Nanobody variants against a DUF4440 domain-containing protein

The target, a DUF4440 domain-containing protein from Actinomycetes: MRELAERPENVPAVFAERFNAGDAAALAEIYEDGAVFVPEPGAPVTGAALHEANARFLGLGLPITVRPRHVYTAGDVALLVVDWAIEDAGITGTATDVARRGPDGRWRYVIDSPFGGKPVEPQAARA

The starting binder, a 120-residue nanobody: QVQLVESGGALVQPGGSLRLSCAASGRPFIIINVRWYRQAPGKEREWVAYINLIFLSILYEDSVKGRFTISRDDARNTVYLQMNSLKPEDTAVYYCAAKIVVDGKAHDYWGQGTQVTVSS

Predicted starting complex, target first:
């Protein structure tokens, strides 16, 4: 099991490793208790609903890949711009996430916004 | 193999309601998204509504927003399109399509369509 990140730029890699291991409990540890997950713009969820949403992604049983594009750190807070894909499901996105360093020196998501970098556009799903 | 089947199309008076069903069946699968389309005689097929079961997003074409509602029943692997305040211009063959993961790979599946007729 990969440890929680000691540097903010490594949070996406820890996420991907735990996601790809299929370990829902280990994945949940990457979030602060009050974290916000935004599965689509304008539709934030927290608490149990956040973990349920991630469980649906995890339930695909398909690997995620991540490529951090930018990480901007200000003290104990970082903004992350991360390209990600679940290639075998045809799902891709550019996340705009916020991570924070906790008292244990470990970085966790405060805001997980996996589509924050692009609009949801059902027109592209039309043939 | 996996199949999608639409049902619920009927003849209805203007202002009436119908509920369409899009049911998936077959070998084990995971549904990523479901889309409803419609095609009126002599017109191109147009998108109507969309639900993503992973992202929990729901979107509607502007002309049906507020009148149509998409929902799901996970136990039956079925997505519904509740159509209220129906108008003659809603007359069309309605199709569901879904992106479904089977054996670790996503594919698009289409139903054969169900006829909705709104008689003025």
């Amino acid at each position: 099991m990969r440890e929680l990140a000691e540097r903010p730029e490594n949070v996406p890699a820890v996420f991907a490793e735990r996601f790809n291991a299929g370990d829902a409990a280990a994945l949940a540890e990457i979030y602060e208790d009050g974290a916000v997950f935004v599965p689509e713009p304008g539709a934030p969820v927290t608490g149990a609903a956040l973990h349920e949403a991630n469980a649906r992604f995890l339930g695909l049983g398909l690997p995620i890949t991540v490529r951090p594009r930018h990480v901007y750190t200000a003290g104990d807070v970082a903004l992350l711009v991360v390209d990600w894909a679940i290639e075998d499901a045809g799902i891709t996105g550019t996340a705009t996430d916020v991570a924070r360093r906790g008292p244990d020196g470990r970085w966790r998501y405060v805001i997980d916004s996996p589509f924050g970098g692009k609009p949801v556009e059902p027109q592209a799903a039309r043939a | 193999q996996v199949q999608l089947v639409e049902s619920g199309g009927a003849l209805v008076q203007p202002g009436g309601s119908l509920r369409l069903s899009c049911a998936a069946s077959g070998r084990p699968f995971i549904i990523i998204n479901v889309r409803w389309y419609r095609q009126a005689p002599g017109k191109e097929r147009e998108w109507v509504a969309y639900i993503n079961l992973i992202f929990l997003s729901i979107l509607y074409e502007d002309s049906v927003k507020g009148r149509f509602t998409i929902s799901r029943d996970d136990a039956r692997n079925t997505v519904y399109l509740q159509m209220n305040s129906l108008k003659p211009e809603d007359t069309a063959v309605y199709y569901c399509a879904a992106k479904i993961v089977v054996d670790g790979k996503a594919h698009d599946y289409w139903g054969q369509g169900t006829q909705v007729t709104v008689s003025s």

All structures and binding outcomes here were computed, and none came from an assay. Numbering is sequential along each chain and follows no antibody scheme.

The site centred on the target's hydrophobic F57, L60, L62 and I91, with charged E40, R56 and D88 nearby. The binder's CDR1 rested on target L60 and I91, and CDR2 covered the area around target R56 and F57. CDR3 reached target L62, D88 and A89, while the framework met the target's C-terminal tail. Each step was built on the current lead, the best design up to that point, and compared with it.

Step 1 made the CDR2 mutation F55I. Put simply, the binder was predicted to stick about as before. Binder F55 had lain against target F57, I91 and F115, and isoleucine gave up I91. Elsewhere, binder I54 gained a backbone hydrogen bond to target R56, and binder R72 no longer sat near that like charge. These shifts may have offset one another. The starting design remained the current lead.

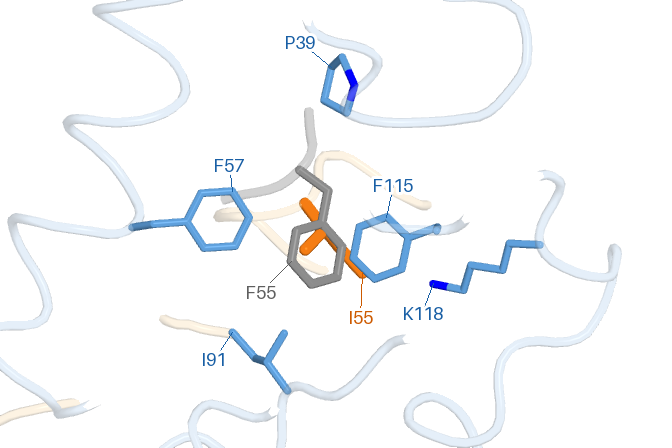
Binder F55I near target P39, F57, I91 and F115, with the old side chain gray, the new one orange and target residues blue. Here and below, any dashes link polar atoms that lie close in one sampled model; the text goes by what most predictions agree on, which may be fewer bonds.

Step 2 combined I54L in CDR2 with G104K in CDR3. The predicted binding call was a gain. Binder L54 kept isoleucine's contacts with target F57 and L60, adding packing and a backbone hydrogen bond to R56. Binder G104 had only grazed target L62 and D88, whereas lysine lay against L62, plausibly using its long hydrocarbon stem. Binder R72 again ended up clear of target R56. Neither mutation could be credited alone, and both were carried forward.

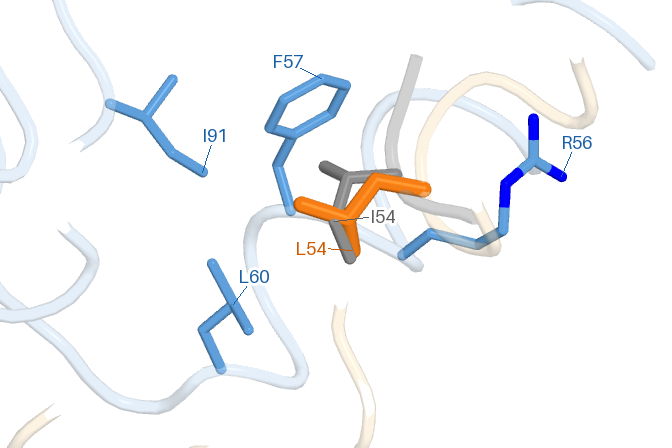
Binder I54L beside target R56, F57, L60 and I91.

Step 3 paired Y50T with V101F. Here the call was that predicted binding fell sharply. Binder Y50 had contacted target Q123, and binder V101 target L62, but the variant could not be placed reliably. Phenylalanine may have been too bulky, or the tyrosine may have been missed. Neither mutation was kept.

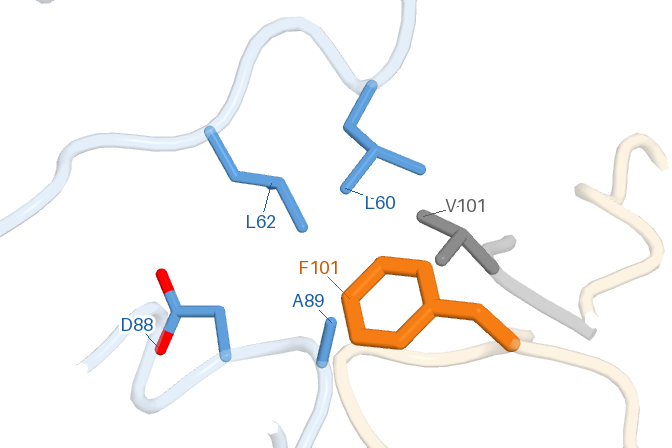
Binder V101F with target L60, L62, D88 and A89.

Step 4 tried K104T alone. In short, the binder was expected to stick far less tightly. Binder K104 had leaned on target L62, and with threonine no dependable binding arrangement emerged. A short, branched side chain probably could not replace lysine's reach, or suited the loop's shape poorly. Lysine stayed.

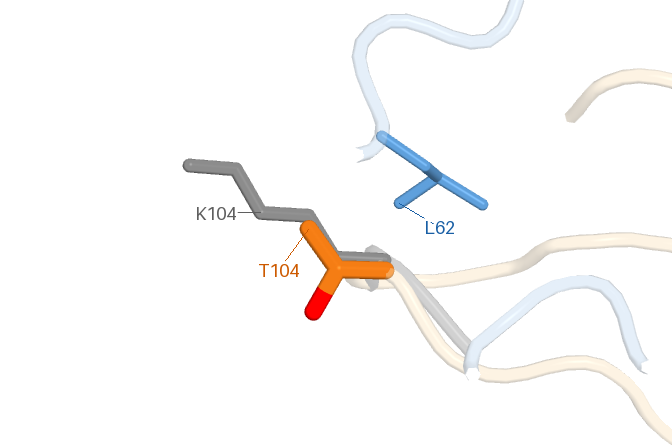
Binder K104T near target L62, with the variant overlaid on the earlier design's pose.

Step 5 introduced A106I in CDR3. The computed binding call was a large loss. Binder A106 had made a backbone-to-backbone hydrogen bond with target D88 while nestling against A89. The variant had no trustworthy placement, so the cause was uncertain, but branching next to the backbone may have hindered that close approach. Alanine was retained.

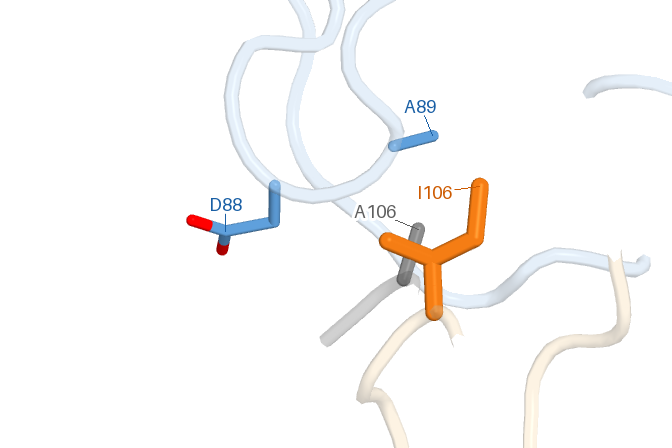
Binder A106I beside target D88 and A89.

Step 6 made K99L, also in CDR3. The call here was that modelled binding went down. Binder K99 had brushed target A89 and G90, and leucine brushed only A89. Such light contacts explained little, though lysine's amine may have been useful near the target's backbone oxygens. The current lead was unchanged.

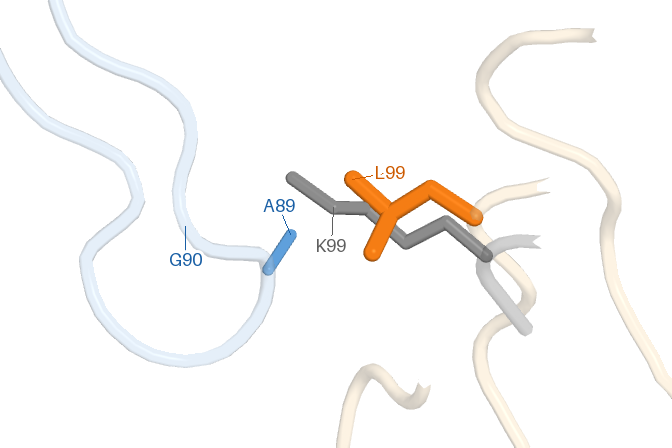
Binder K99L near target A89 and G90.

Step 7 combined L53S and F55V in CDR2. Put simply, the pair was predicted to loosen the binder's hold. Binder S53 formed a backbone hydrogen bond to target R56, which leucine had hardly reached. Binder F55 had sat against target P39, F57 and F115 in the current lead, whereas valine met F37, P39 and V45, and the binder docked differently. The new contacts apparently did not make up for the old arrangement, and the pair was dropped.

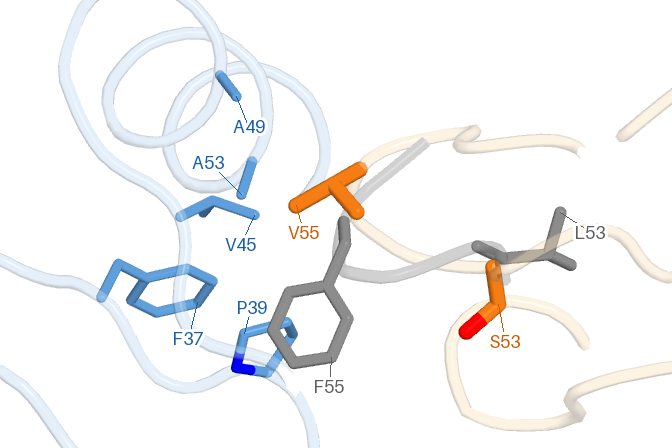
Binder F55V and L53S with target F37, P39 and V45, the old binder overlaid on the new pose.

Step 8 tried F55G. The predicted call against the target was a loss. Glycine removed the side chain that had touched target P39, F57 and F115, and the binder's position became uncertain. Lost packing and a floppier loop were both plausible causes. The mutation was set aside.

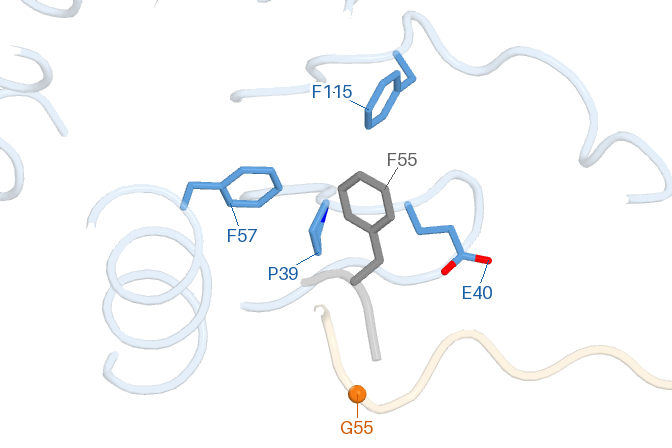
Binder F55G near target P39, E40, F57 and F115, with the variant overlaid on the earlier design's pose.

Step 9 paired L54D with F55R. Here the computed call was a steep drop in binding. Binder L54 and F55 had covered largely nonpolar surface around target F57, and the variant found no convincing fit. Burying charges there would probably carry a high cost in lost hydration, although the two effects were not separated. Neither mutation was kept.

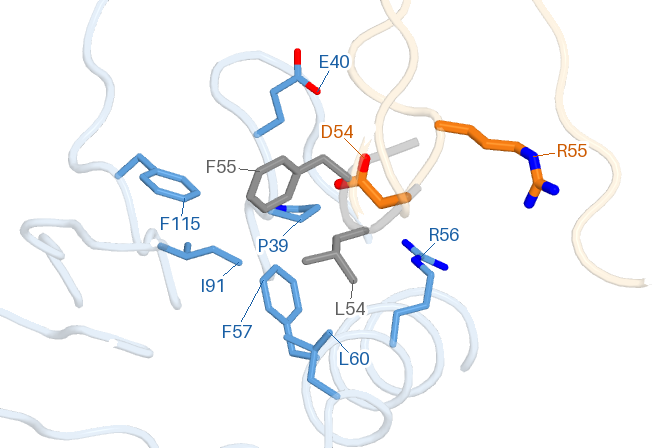
Binder L54D and F55R near target P39, R56, F57, L60 and F115, with the variant overlaid on the earlier design's pose.

Step 10 combined F55I with H107G in CDR3. In plain terms, the binder was expected to stick less tightly. Binder I55 retained target F57 and F115 but lost P39, while binder position 107 had no lasting target contact before or after. F55I had been neutral in step 1, hinting that glycine unsettled CDR3, but that comparison involved a different parent. The current lead stood.

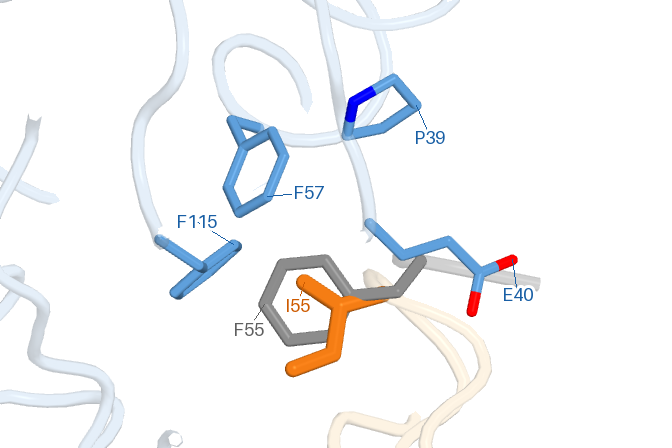
Binder F55I with target P39, E40, F57 and F115.

Step 11 made I30N in CDR1 together with L54R. The modelled binding call was a heavy loss. Binder I30 and L54 had both rested on target L60, and the variant could not be docked with confidence. Polar replacements probably suited that greasy patch poorly, though either might have done most of the harm. Both were discarded.

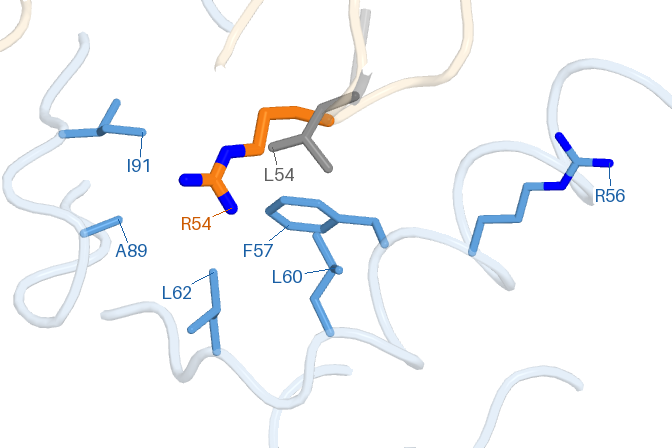
Binder L54R among target R56, F57, L60, L62 and I91.

Step 12 tried F55T alone. Here the call was that predicted binding rose greatly. Binder T55 kept phenylalanine's contacts with target P39 and F57 and let go of F115, so packing alone did not explain the gain. Threonine offers a methyl group, which glycine lacks, and a hydroxyl, which valine and isoleucine lack. That combination may have suited the border between target F57 and charged E40. This variant became the current lead.

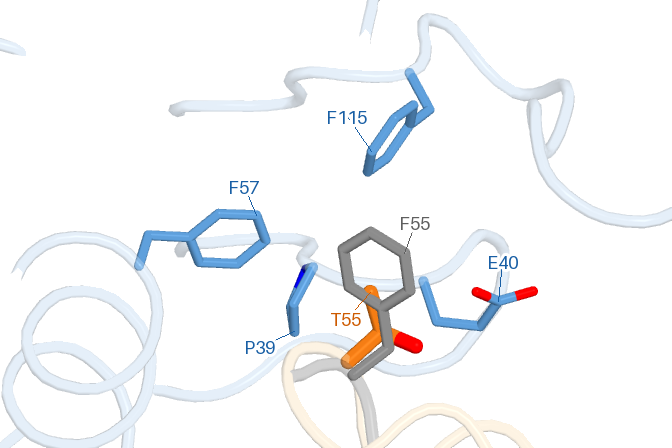
Binder F55T beside target P39, E40, F57 and F115.

Step 13 combined L53I and S57H in CDR2. Put simply, the binder was predicted to hold on far less tightly. Binder I53 gained a backbone hydrogen bond to target R56. Where binder S57 had simply rested on target E40, histidine hydrogen-bonded to it and reached A43. Binder N52 and T55 also gained contacts with target E40. The added contacts did not explain the loss, a reminder that a busier interface need not be a better one. The pair was dropped.

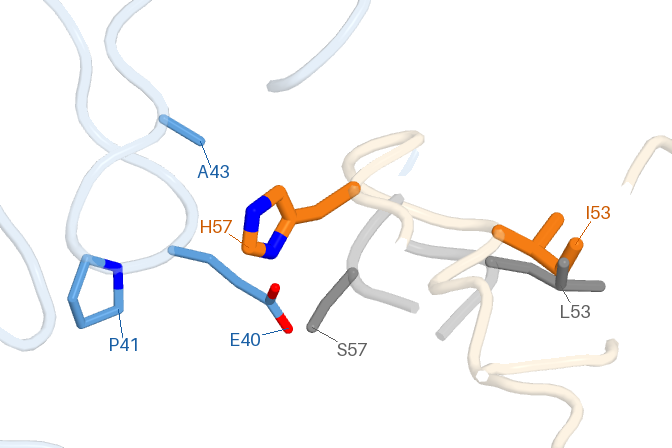
Binder S57H and L53I with target E40, P41 and A43.

Step 14 paired T55K with K104Y. The computed call was a large loss of binding. Binder T55 had touched target P39 and F57, and binder K104 target L62, but no reliable complex emerged with the replacements. A long, charged residue may have fitted poorly at 55, or a rigid ring at 104. Neither was carried forward.

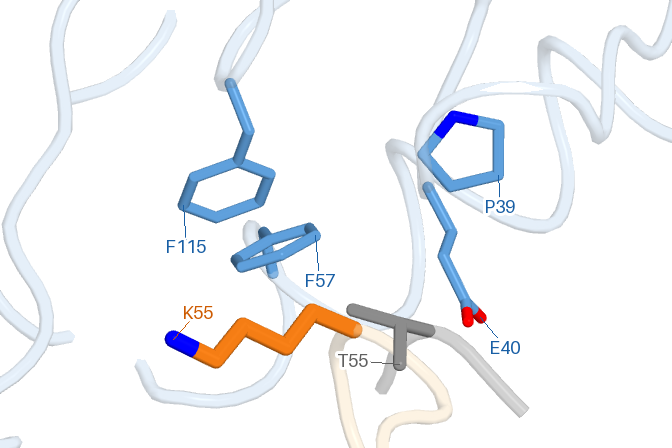
Binder T55K near target P39, E40, F57 and F115.

Step 15 made K99I. The call this time was that expected binding fell a long way. In the current lead, binder K99 hydrogen-bonded to the backbone of target A89. Isoleucine's side chain could not do so and only skimmed that residue, although binder V101 gained contact with it. Together with K99L, this suggested that the amine mattered more than hydrophobic bulk. Lysine stayed.

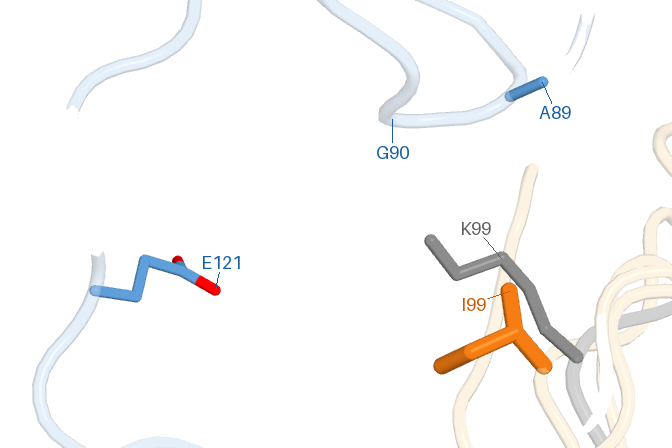
Binder K99I with target A89, G90 and E121.

Step 16 combined Y50R and L53F in CDR2. In short, the binder was predicted to stick more tightly. Binder Y50 had no persistent target contact in the current lead, whereas arginine formed a salt bridge with target E40. Binder F53, like leucine before it, only grazed target R56. The charge pairing was the visible change, but its contribution was not isolated. Both mutations entered the current lead.

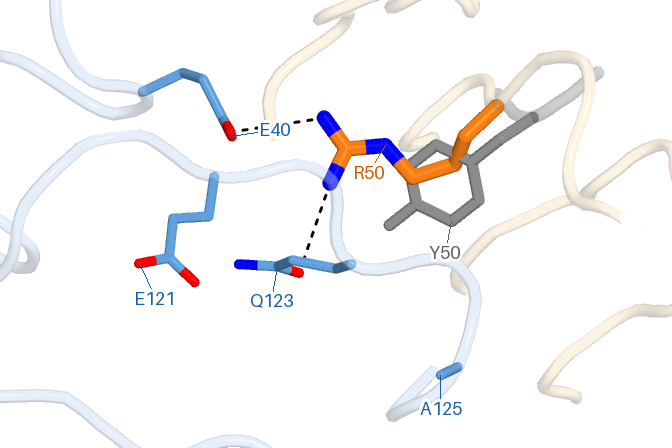
Binder Y50R near target E40, E121, Q123 and A125.

Step 17 made N33E in CDR1 with the reversion R50Y. The modelled binding call was essentially no change. The salt bridge to target E40 disappeared, binder position 33 lost its faint touch on target A127, and binder Y37 settled against A127. Either these changes compensated for one another, or binder F53 had mattered more in step 16 than its contacts implied. The current lead was retained.

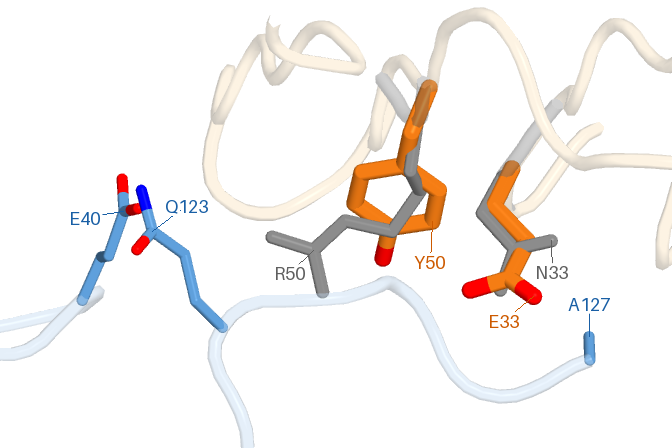
Binder R50Y and N33E with target E40, Q123 and A127.

Step 18 paired L59R in CDR2 with A106Y. Here the call was that predicted binding stayed about flat. Binder position 59, without a stable contact in the current lead, took over the salt bridge to target E40 from binder R50, apparently an even trade. Binder Y106 preserved the backbone hydrogen bond to target D88 and lay along D88, A89 and G90. Size alone therefore seemed unlikely to explain the A106I result. Neither mutation was adopted.

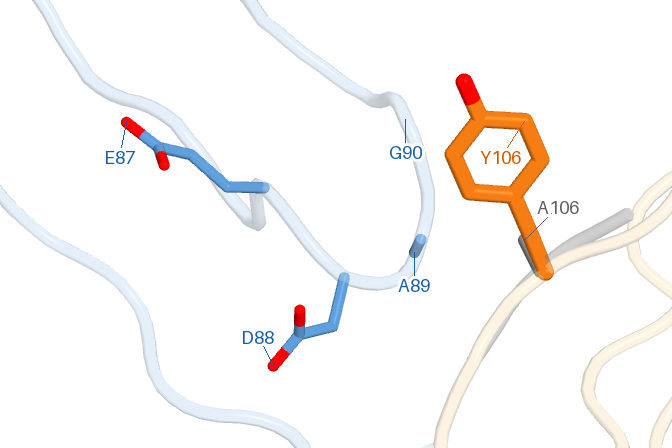
Binder A106Y beside target E87, D88, A89 and G90.

The best design overall came from step 16 and carried Y50R, L53F, I54L, F55T and G104K. It was predicted to bind far better than the start, with a confidently modelled interface.

Its sequence: QVQLVESGGALVQPGGSLRLSCAASGRPFIIINVRWYRQAPGKEREWVARINFLTLSILYEDSVKGRFTISRDDARNTVYLQMNSLKPEDTAVYYCAAKIVVDKKAHDYWGQGTQVTVSS

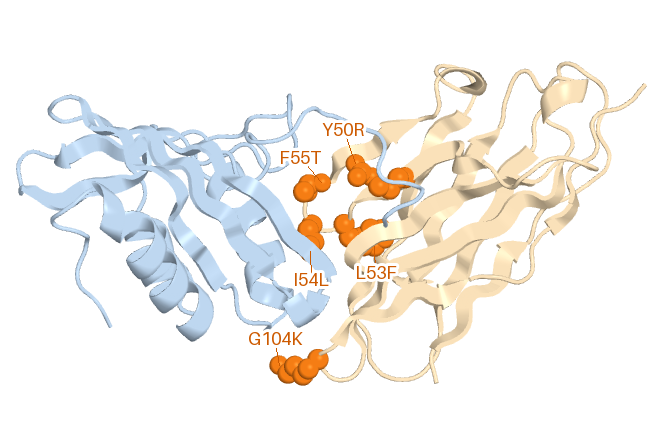
The whole final complex, with the target pale blue, the binder pale orange and side chains that differ from the start as orange spheres.

Taken together, the predictions favored hydrophobic cover for target F57, L60, L62 and I91, supplied by binder I30, I32, L54 and V101. Beside that patch they favored compact, polar threonine at binder position 55, the clearest gain from a single mutation. In the final model it touched target P39 and F57 and hydrogen-bonded to E40. An arginine at binder position 50 or 59 could pair with target E40, though the bridge was not shown to be essential, and the variant with both brought no predicted gain.

In CDR3, the predictions favored engaging the target's backbone. In the final model, binder K99 bonded to that of target G90, and binder K104 to that of target G61 while lying against L62. Binder position 106 appeared to need a residue that preserved its backbone bond to target D88, as alanine and tyrosine did. The predictions argued against aliphatic replacements at binder position 99, threonine at 104, isoleucine at 106 and glycine at 55. Less certainly, since they were tried only alongside other mutations, they also disfavored charges at binder positions 54 and 55, asparagine at 30, histidine at 57 and aromatic rings at 101 and 104.